Biochemist: How does an antibody grip a surface that mixes charged helices with a loop rich in small, polar residues? That is the problem posed by this site on BolA-like protein 1 from Perkinsus.

The target sequence: MSRATYTAILRKVTDRLKPTLINIIDDSAKHASHAPMRGSDRLETHFRVEVVSDGFKGLNRVQRQKLMYSILSEEMDSNPGGTVHALSMSCKTPDEVNNSNH

The starting Fv, numbered sequentially along each chain: VH: EVHLQQSGPELVKPGASVKMSCKTSGYTDKNYWSHWMKQSHGKSLEWIGGIQSQVDFTTYNQKFKVRATLTVGRSSSTAYMDLRSLTSEDSAVYYCVRYVPGGGHRVAVWGAGTTVTVSS VL: DIVLTQSPGSLTVSLGQRATISCRASESVTSDGTSNMHWYQQKPGQSPKLLIYRASNLAFGIPARFNGSGSGTDFALTINPVEADDVATYFCQQSRNGRKTFGGGTKLEIK

Folding the sequences together gives this model.
């Protein structure tokens, strides 16, 4: 089973953000029967990504999402060969994680 | 199947603005990318920019960044491009493009184009 | 921006022959072994159609007589055998970092 998109997400986010934590979950199987995803387009389409990085300092939630879309622009399904249709993300700084006791 | 319906032709004077639309039918997902391309008669394509509908993230070709604004209407599955301060060099066909599921692979779906004619 | 130079500007071949179109990028479009170079066909009066993505992968519904190759800065599209339906203009397009530029096009004609 190819994990080319998973591998690209891990490498690009690690290189750009030097995270203290990165967790990538491929949820594509849960969405395989969804009408837009019918057929063999079901591989590596839906990801949940948790990233903890100082690279997010000074950025609000929307700005962090935009930074992630910029980093992963080649993997998005808006480019030929890109497979990522949906990207759910949790983007935090180490300080935000360390100060959260929830 | 998936169809991108673009707004009709525009005939405008220099200095005017136009706002074009691109509605997707046959595809109900509200999380998508729309890209816009310009093609002057007999010439190659130029990428204007792209927009991600979920967070309104935009990326622009620097050549167009000052004069173009991309927006989306998420509930209507419609992408928009507002192009301002038009000159005769803006006379072209403008395409919208999406990549959607189709037959087991990603399929590049292009609209038929919106023809813009800028005349004095 | 990455400039793409196609050659030749136009190409005339006989039915059943091989056509080869090249595209040279001003800087590498290859990232981590993945080449962000794509090929489009545009017939007169129509919108462009994706033929090849990421250098060598056939897009959906594209016949195997279309073949893409190359990496880094040098890429080629080969059509073999050329059929009457292939009369069109062909464009390369790169998408490095999600920003897109196109080659100037190559017009294919049948003699």
């Amino acid at each position: 089973m190819s994990r080319a998109t998973y591998t690209a997400i891990l490498r690009k986010v690690t290189d750009r953000l030097k995270p203290t934590l990165i967790n990538i979950i491929d949820d594509s199987a849960k969405h395989a029967s969804h009408a837009p995803m019918r057929g063999s387009d079901r591989l590596e389409t839906h990801f949940r990504v948790e990233v903890v990085s100082d690279g997010f300092k000074g950025l609000n939630r929307v700005q962090r999402q935009k930074l992630m879309y910029s980093i992963l622009s080649e993997e998005m399904d808006s480019n030929p060969g890109g497979t990522v249709h949906a990207l759910s993300m949790s983007c935090k700084t180490p300080d935000e994680v360390n100060n959260s006791n929830h | 199947e998936v169809h991108l319906q673009q707004s009709g032709p525009e005939l405008v004077k220099p200095g005017a603005s136009v706002k074009m639309s691109c509605k997707t039918s046959g595809y109900t997902d509200k999380n998508y990318w729309s890209h816009w391309m310009k093609q002057s008669h007999g010439k190659s394509l130029e990428w204007i920019g792209g927009i991600q509908s979920q967070v309104d993230f935009t990326t622009y070709n620097q050549k167009f960044k000052v004069r173009a604004t991309l927006t989306v209407g998420r509930s209507s599955s419609t992408a928009y491009m507002d192009l301002r301060s038009l000159t005769s060099e803006d006379s072209a066909v403008y395409y919208c493009v999406r990549y959607v599921p189709g037959g087991g692979h990603r399929v590049a779906v292009w609209g038929a184009g919106t023809t813009v004619t800028v005349s004095s | 921006d990455i400039v793409l130079t196609q050659s030749p500007g136009s190409l005339t071949v006989s039915l059943g022959q091989r056509a080869t179109i090249s595209c040279r990028a001003s800087e590498s479009v290859t990232s981590d072994g993945t080449s962000n170079m794509h090929w489009y066909q545009q017939k007169p009066g129509q919108s462009p159609k994706l033929l090849i993505y990421r250098a060598s992968n056939l897009a959906f519904g594209i016949p195997a007589r279309f073949n893409g190759s190359g990496s880094g800065t040098d890429f080629a599209l080969t059509i073999n055998p050329v059929e009457a339906d292939d009369v069109a203009t062909y464009f390369c397009q790169q998408s490095r970092n999600g920003r897109k530029t196109f080659g100037g096009g190559t017009k294919l004609e049948i003699k």

Structural biologist: It has to satisfy charges and exposed backbone while finding nonpolar surface to cover. All structures and effects here are model predictions, untested by experiment. Each trial is compared with the working design, the best so far, and only improvements carry forward.

Biochemist: What does VH N31D+W33I do in CDR-H1?

Structural biologist: It is predicted to impair binding. N31 loses its hydrogen bond to the backbone of target H85. W33 lies against target Y69, M76 and S78, whereas the smaller isoleucine meets D77 and S78. The pose shifts, and either mutation could be responsible.

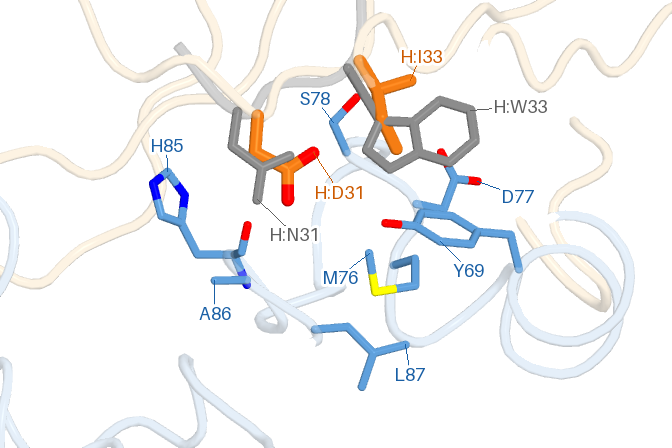
VH N31D+W33I near target Y69, S78 and H85, with old side chains gray, new ones orange and target residues blue. Here and below, any dashes link polar atoms that lie close in one sampled model; the discussion ignores those that don't recur across predictions.

Biochemist: And VL R96Y, in CDR-L3?

Structural biologist: The predicted effect is negative. R96 forms a salt bridge with target E74, which a neutral tyrosine cannot do. That may explain it, but no reliable pose emerges to check.

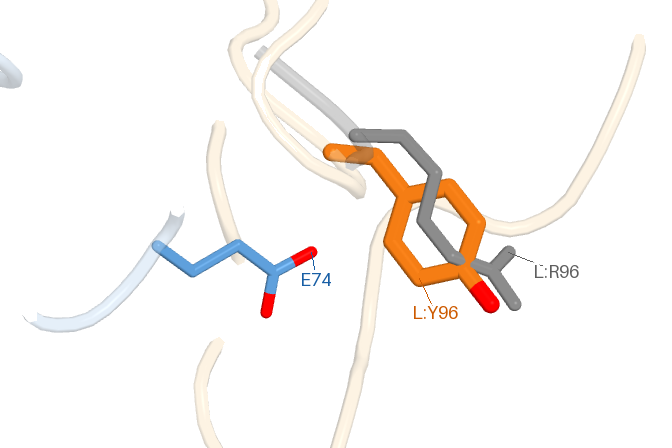
VL R96Y beside target E74.

Biochemist: What about VL G98D, in the same loop?

Structural biologist: That is predicted to be harmful. The backbone hydrogen bond to target S73 survives, and aspartate adds contact there, but VH loses contacts with target Y69, S70 and M76. Perhaps a side chain here nudges VH away.

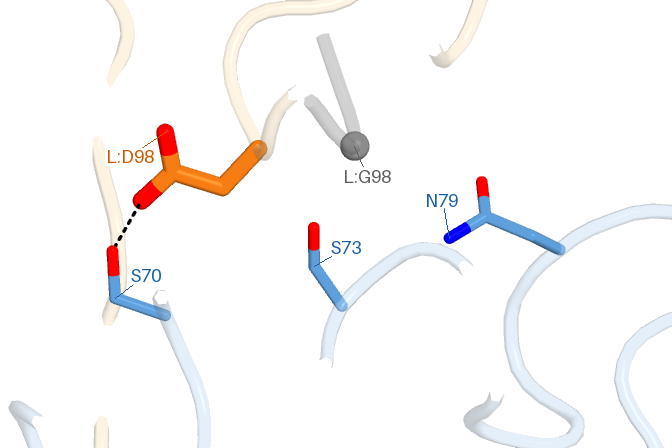
VL G98D with target S70, S73 and N79.

Biochemist: How does VH V55I+G102N fare?

Structural biologist: It is predicted to be harmless, with no gain to keep. In CDR-H2, isoleucine rests on target Y69 just as valine does, while position 102 in CDR-H3 makes no lasting contact either way.

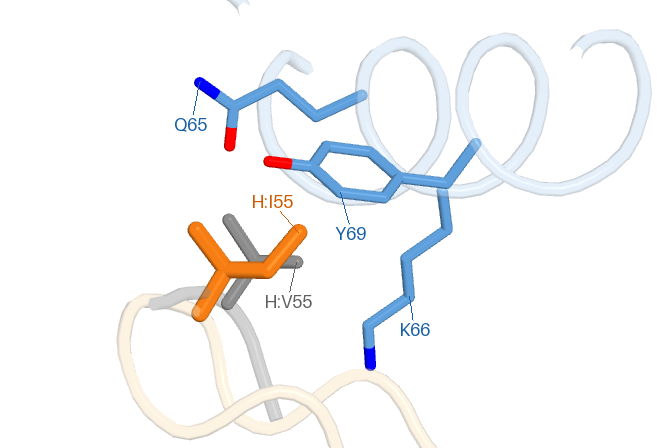
VH V55I with target Q65, K66 and Y69.

Biochemist: Suppose CDR-L1 takes VL H38G.

Structural biologist: Predicted binding is essentially unchanged. Histidine leans on target P80, and glycine hardly reaches it. The pose shifts and VH H35 gains a hydrogen bond to target D77, which may compensate. The working design keeps H38.

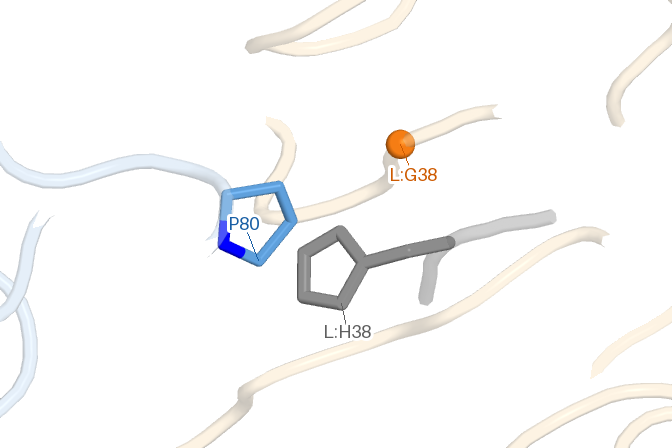
VL H38G beside target P80.

Biochemist: What happens with VH F57G + VL Y53S?

Structural biologist: Together they are predicted to impair binding. F57, in CDR-H2, covers target K66, Y69 and S70, while the framework residue Y53 covers target P80 and G81. Their small replacements only graze the target, so lost aromatic packing is a likely cause, though I cannot apportion it.

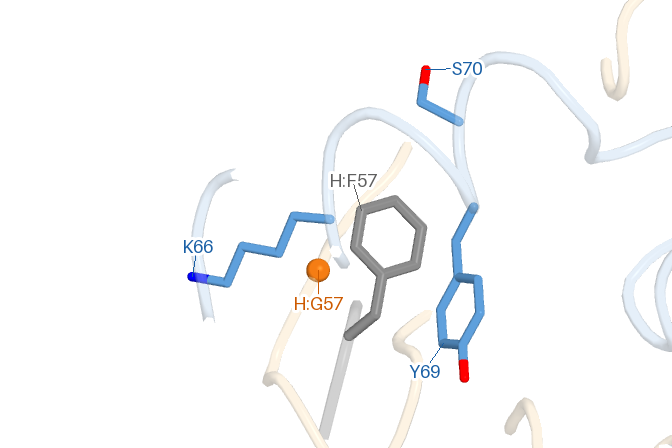
VH F57G with target K66, Y69 and S70.

Biochemist: And VH F57L + VL K100D?

Structural biologist: The predicted effect is strongly negative. Leucine removes the ring lying on target Y69, and aspartate reverses the charge of a CDR-L3 lysine that hydrogen-bonds to target N79. The variant has no dependable pose, so its contacts are unknown.

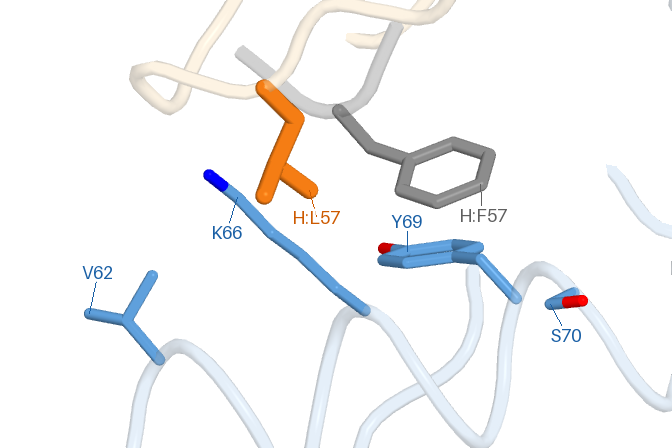
VH F57L overlaid on the earlier design's pose, near target K66, Y69 and S70.

Biochemist: What comes of VH D29A + VL R54P?

Structural biologist: The pair is predicted to be harmful. D29, in CDR-H1, hydrogen-bonds to target H85, and R54, in CDR-L2, to the backbone of target E74 and G81. Neither new side chain can make such bonds, and proline may also distort its loop, but the complex is too uncertain to tell.

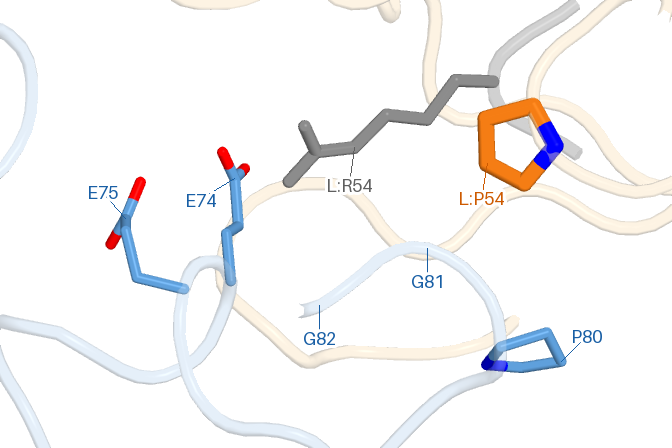
VL R54P with target E74, P80 and G81.

Biochemist: How about VH Y99N + VL G98E?

Structural biologist: Again the predicted effect is negative. Y99, in CDR-H3, spans target S78, N79 and P80, which asparagine would struggle to match. Glutamate puts another acid at VL 98, by target S73. Without a credible pose, both explanations remain guesses.

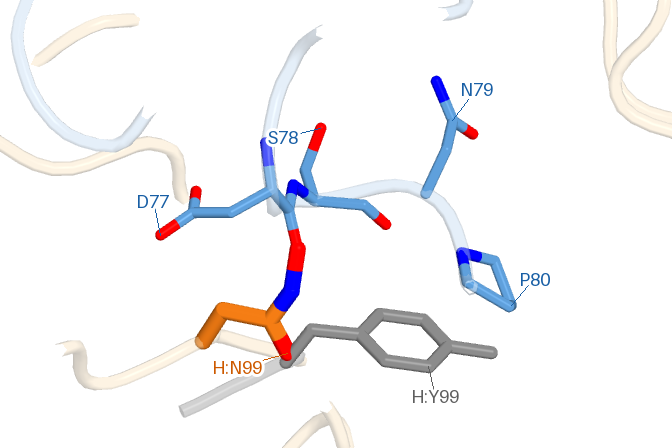
VH Y99N with target S78, N79 and P80.

Biochemist: What does VH P101Y + VL D32Y give?

Structural biologist: It is predicted to improve binding, and both mutations enter the working design. In CDR-H3, proline touches target P36 and M37; tyrosine reaches M37 and T45 and hydrogen-bonds to the T83 backbone. In CDR-L1, D32's salt bridge with target R11 gives way to a ring lying along R11, K12 and D15, with a hydrogen bond to D15. Tyrosine plausibly suits such mixed surfaces because its ring covers their nonpolar parts while its hydroxyl finds a polar partner. Neither mutation can be credited alone.

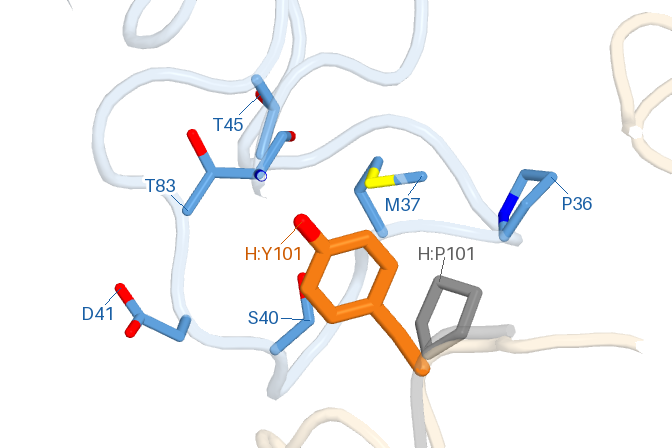
VH P101Y with target P36, M37, T45 and T83.

Biochemist: And VH R106K, also in CDR-H3?

Structural biologist: This is predicted to be helpful, and it is carried forward. Arginine rests on target D77 and hydrogen-bonds to its backbone. Lysine does both and also bonds to the backbone of N79 and G82, suggesting that its compact ammonium group fits better among the loop's carbonyls. Meanwhile VH Y101 gives up its T83 bond and gains contact with target L43.

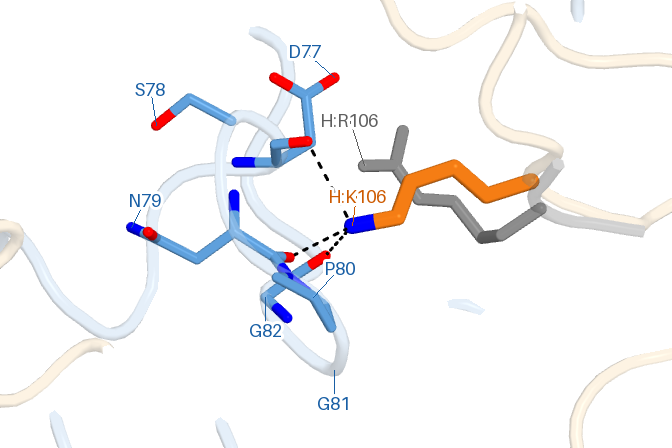
VH R106K with target D77, N79 and G82.

Biochemist: What about VH Q54K + VL N36R?

Structural biologist: That is predicted to impair binding severely. VH 54, in CDR-H2, has no stable contact before or after. In CDR-L1, N36 hydrogen-bonds to target E74; arginine forms salt bridges with E74 and E75 but comes close to the positive K12. VH N31 also loses its hydrogen bonds to target H85.

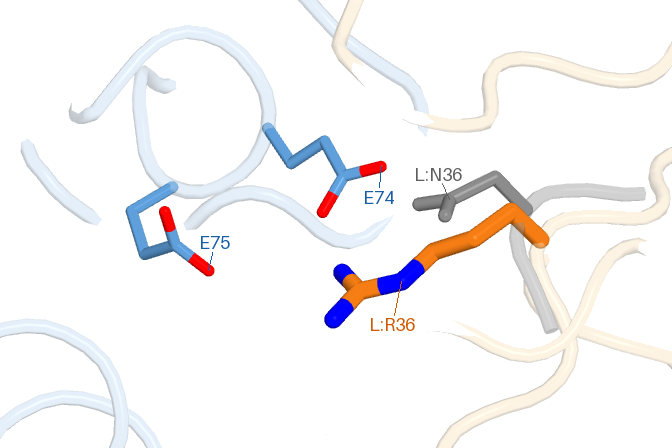
VL N36R with target E74 and E75.

Biochemist: How does VL Y32T+R96P compare?

Structural biologist: Its predicted effect is strongly negative. Threonine is probably too short to cover target R11, K12 and D15 as tyrosine does. R96 by now only brushes target E74, but proline could reshape CDR-L3. No trustworthy pose is available to test either idea.

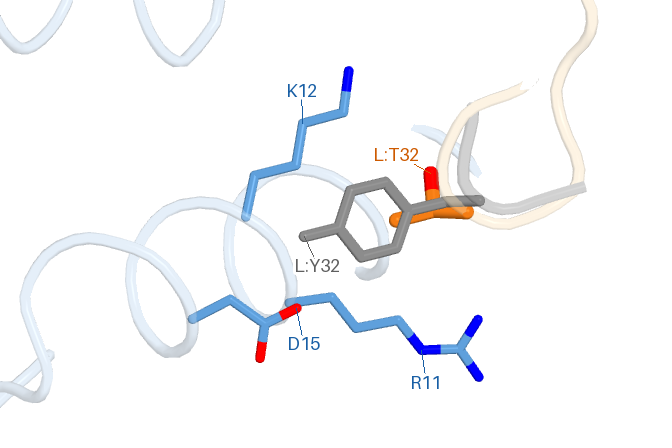
VL Y32T with target R11, K12 and D15.

Biochemist: And VL N36R by itself?

Structural biologist: It is predicted to be harmful, though less so than with VH Q54K. The same salt bridges replace asparagine's hydrogen bond, again near target K12, and VL K100 loses a bond to the backbone of target S78. Repulsion or bulk may outweigh the new ion pairs, so an acidic patch need not welcome a positive charge.

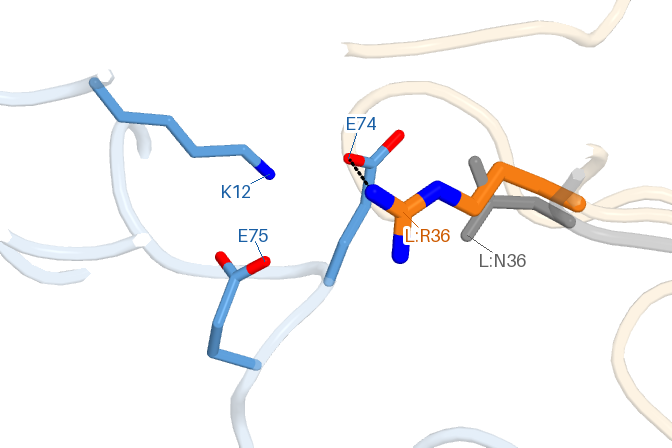
VL N36R with target K12, E74 and E75.

Biochemist: What follows from VH Y101N + VL S95P?

Structural biologist: The two are predicted to be very harmful. In the working design, Y101 contacts target M37, L43, D77 and H85 and hydrogen-bonds to D77, a reach asparagine lacks. S95 sits against target N79, and proline might bend CDR-L3 there. The variant cannot be placed reliably, so the cause stays open.

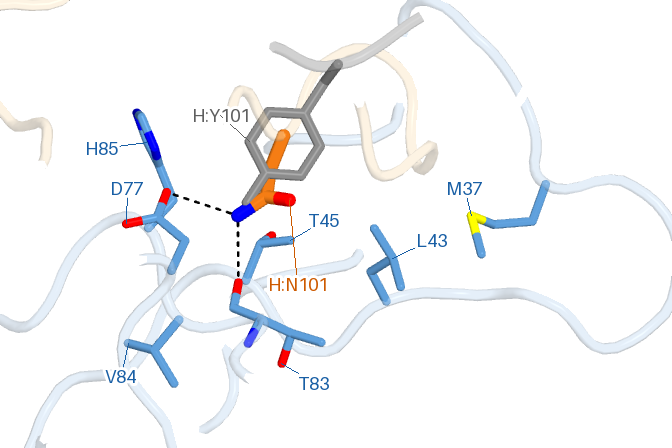
VH Y101N with target M37, L43, D77 and H85.

Biochemist: And VL Y32I+R96Y?

Structural biologist: A large negative effect is predicted. Isoleucine still meets target R11 and K12 but loses D15, hydrogen bond included. Position 96 scarcely contacts target E74 with either residue, and VH Y101 lets go of target D77. Hydrophobic bulk may not suffice at 32, but R96Y is also predicted to be harmful alone in the starting design.

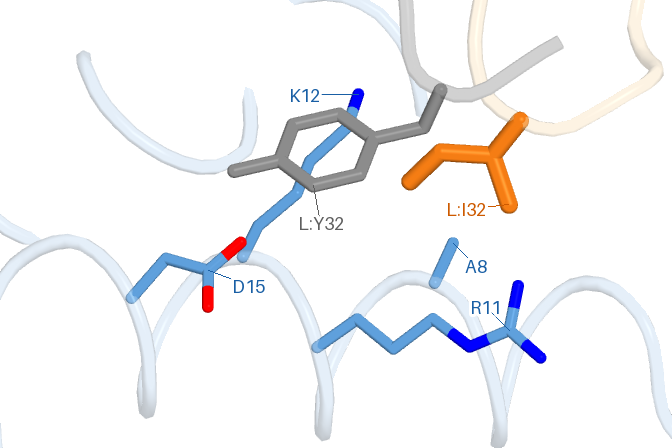
VL Y32I with target R11, K12 and D15.

Biochemist: What does VH N31R + VL R54E do?

Structural biologist: It is predicted to impair binding greatly. Arginine at VH 31 reaches target A86 but keeps only one of the two hydrogen bonds to H85. Glutamate at VL 54 still touches target G81 but loses the backbone bonds to E74 and G81, as expected when an acceptor replaces a donor. VH Y101 also loses target D77 and H85. Either mutation may contribute.

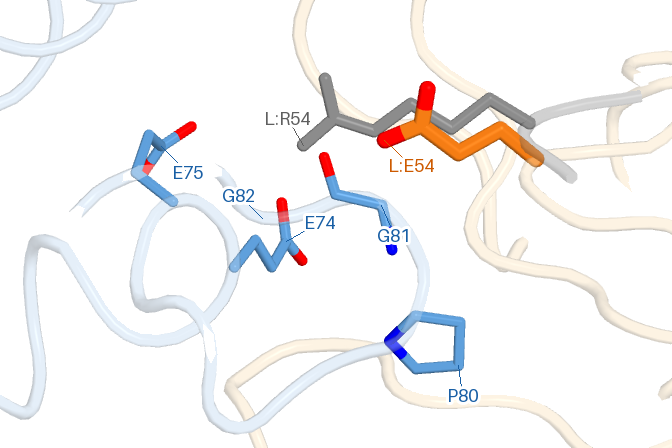
VL R54E with target E74, E75 and G81.

Biochemist: And VH S34M, in CDR-H1?

Structural biologist: The predicted effect is negative. Neither residue holds a contact with the target, yet VH N31 loses a bond to target H85 and VH Y101 separates from target D77. The effect seems indirect, perhaps through the way the loops are supported.

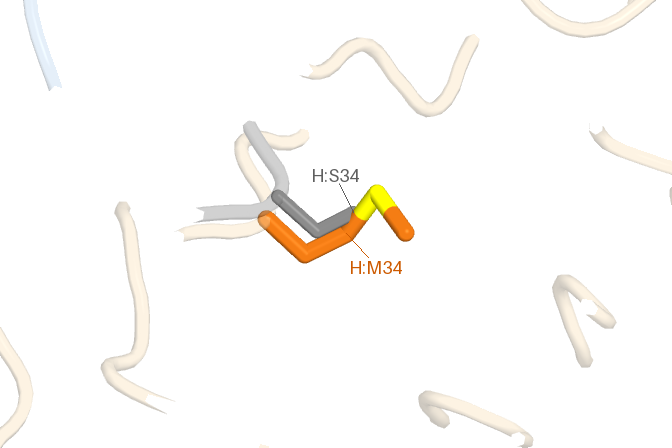
VH S34M, with no target residue near enough to draw.

Biochemist: Which design is best overall?

Structural biologist: The one carrying VH P101Y+R106K + VL D32Y. It is predicted to bind far better than the start, with moderate confidence in the modelled interface.

Its sequence: VH: EVHLQQSGPELVKPGASVKMSCKTSGYTDKNYWSHWMKQSHGKSLEWIGGIQSQVDFTTYNQKFKVRATLTVGRSSSTAYMDLRSLTSEDSAVYYCVRYVYGGGHKVAVWGAGTTVTVSS VL: DIVLTQSPGSLTVSLGQRATISCRASESVTSYGTSNMHWYQQKPGQSPKLLIYRASNLAFGIPARFNGSGSGTDFALTINPVEADDVATYFCQQSRNGRKTFGGGTKLEIK

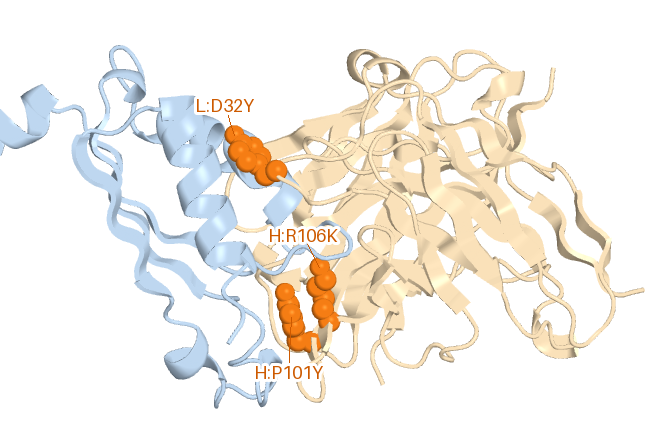
The whole final complex, with the target pale blue, the binder pale orange and side chains that differ from the start as orange spheres.

Biochemist: So what does this target want from a binder?

Structural biologist: The predictions favor hydrogen-bond donors directed at its backbone: lysine at VH 106 for target D77, N79 and G82, arginine at VL 54 for E74 and G81, and lysine at VL 100 for S78 and N79. They favor tyrosines at VH 101, between target M37, L43, D77 and H85, and at VL 32, along target R11, K12 and D15. Aromatic VH W33, F57 and Y99 and VL Y53 cover target Y69, S78 and P80, while small polar VH D29 and N31 hold target H85. Much of that evidence comes from paired mutations, so individual roles are inferred.

Single mutations argue more directly for keeping VL 36 an asparagine beside target E74, VL 98 a glycine and VH 34 small, and against tyrosine at VL 96. VH 55, VH 102 and VL 38 appear more tolerant. The predictions discourage shrinking those aromatic anchors, turning the donors into acids, placing a positive charge near target K12, and putting prolines into the VL contact loops.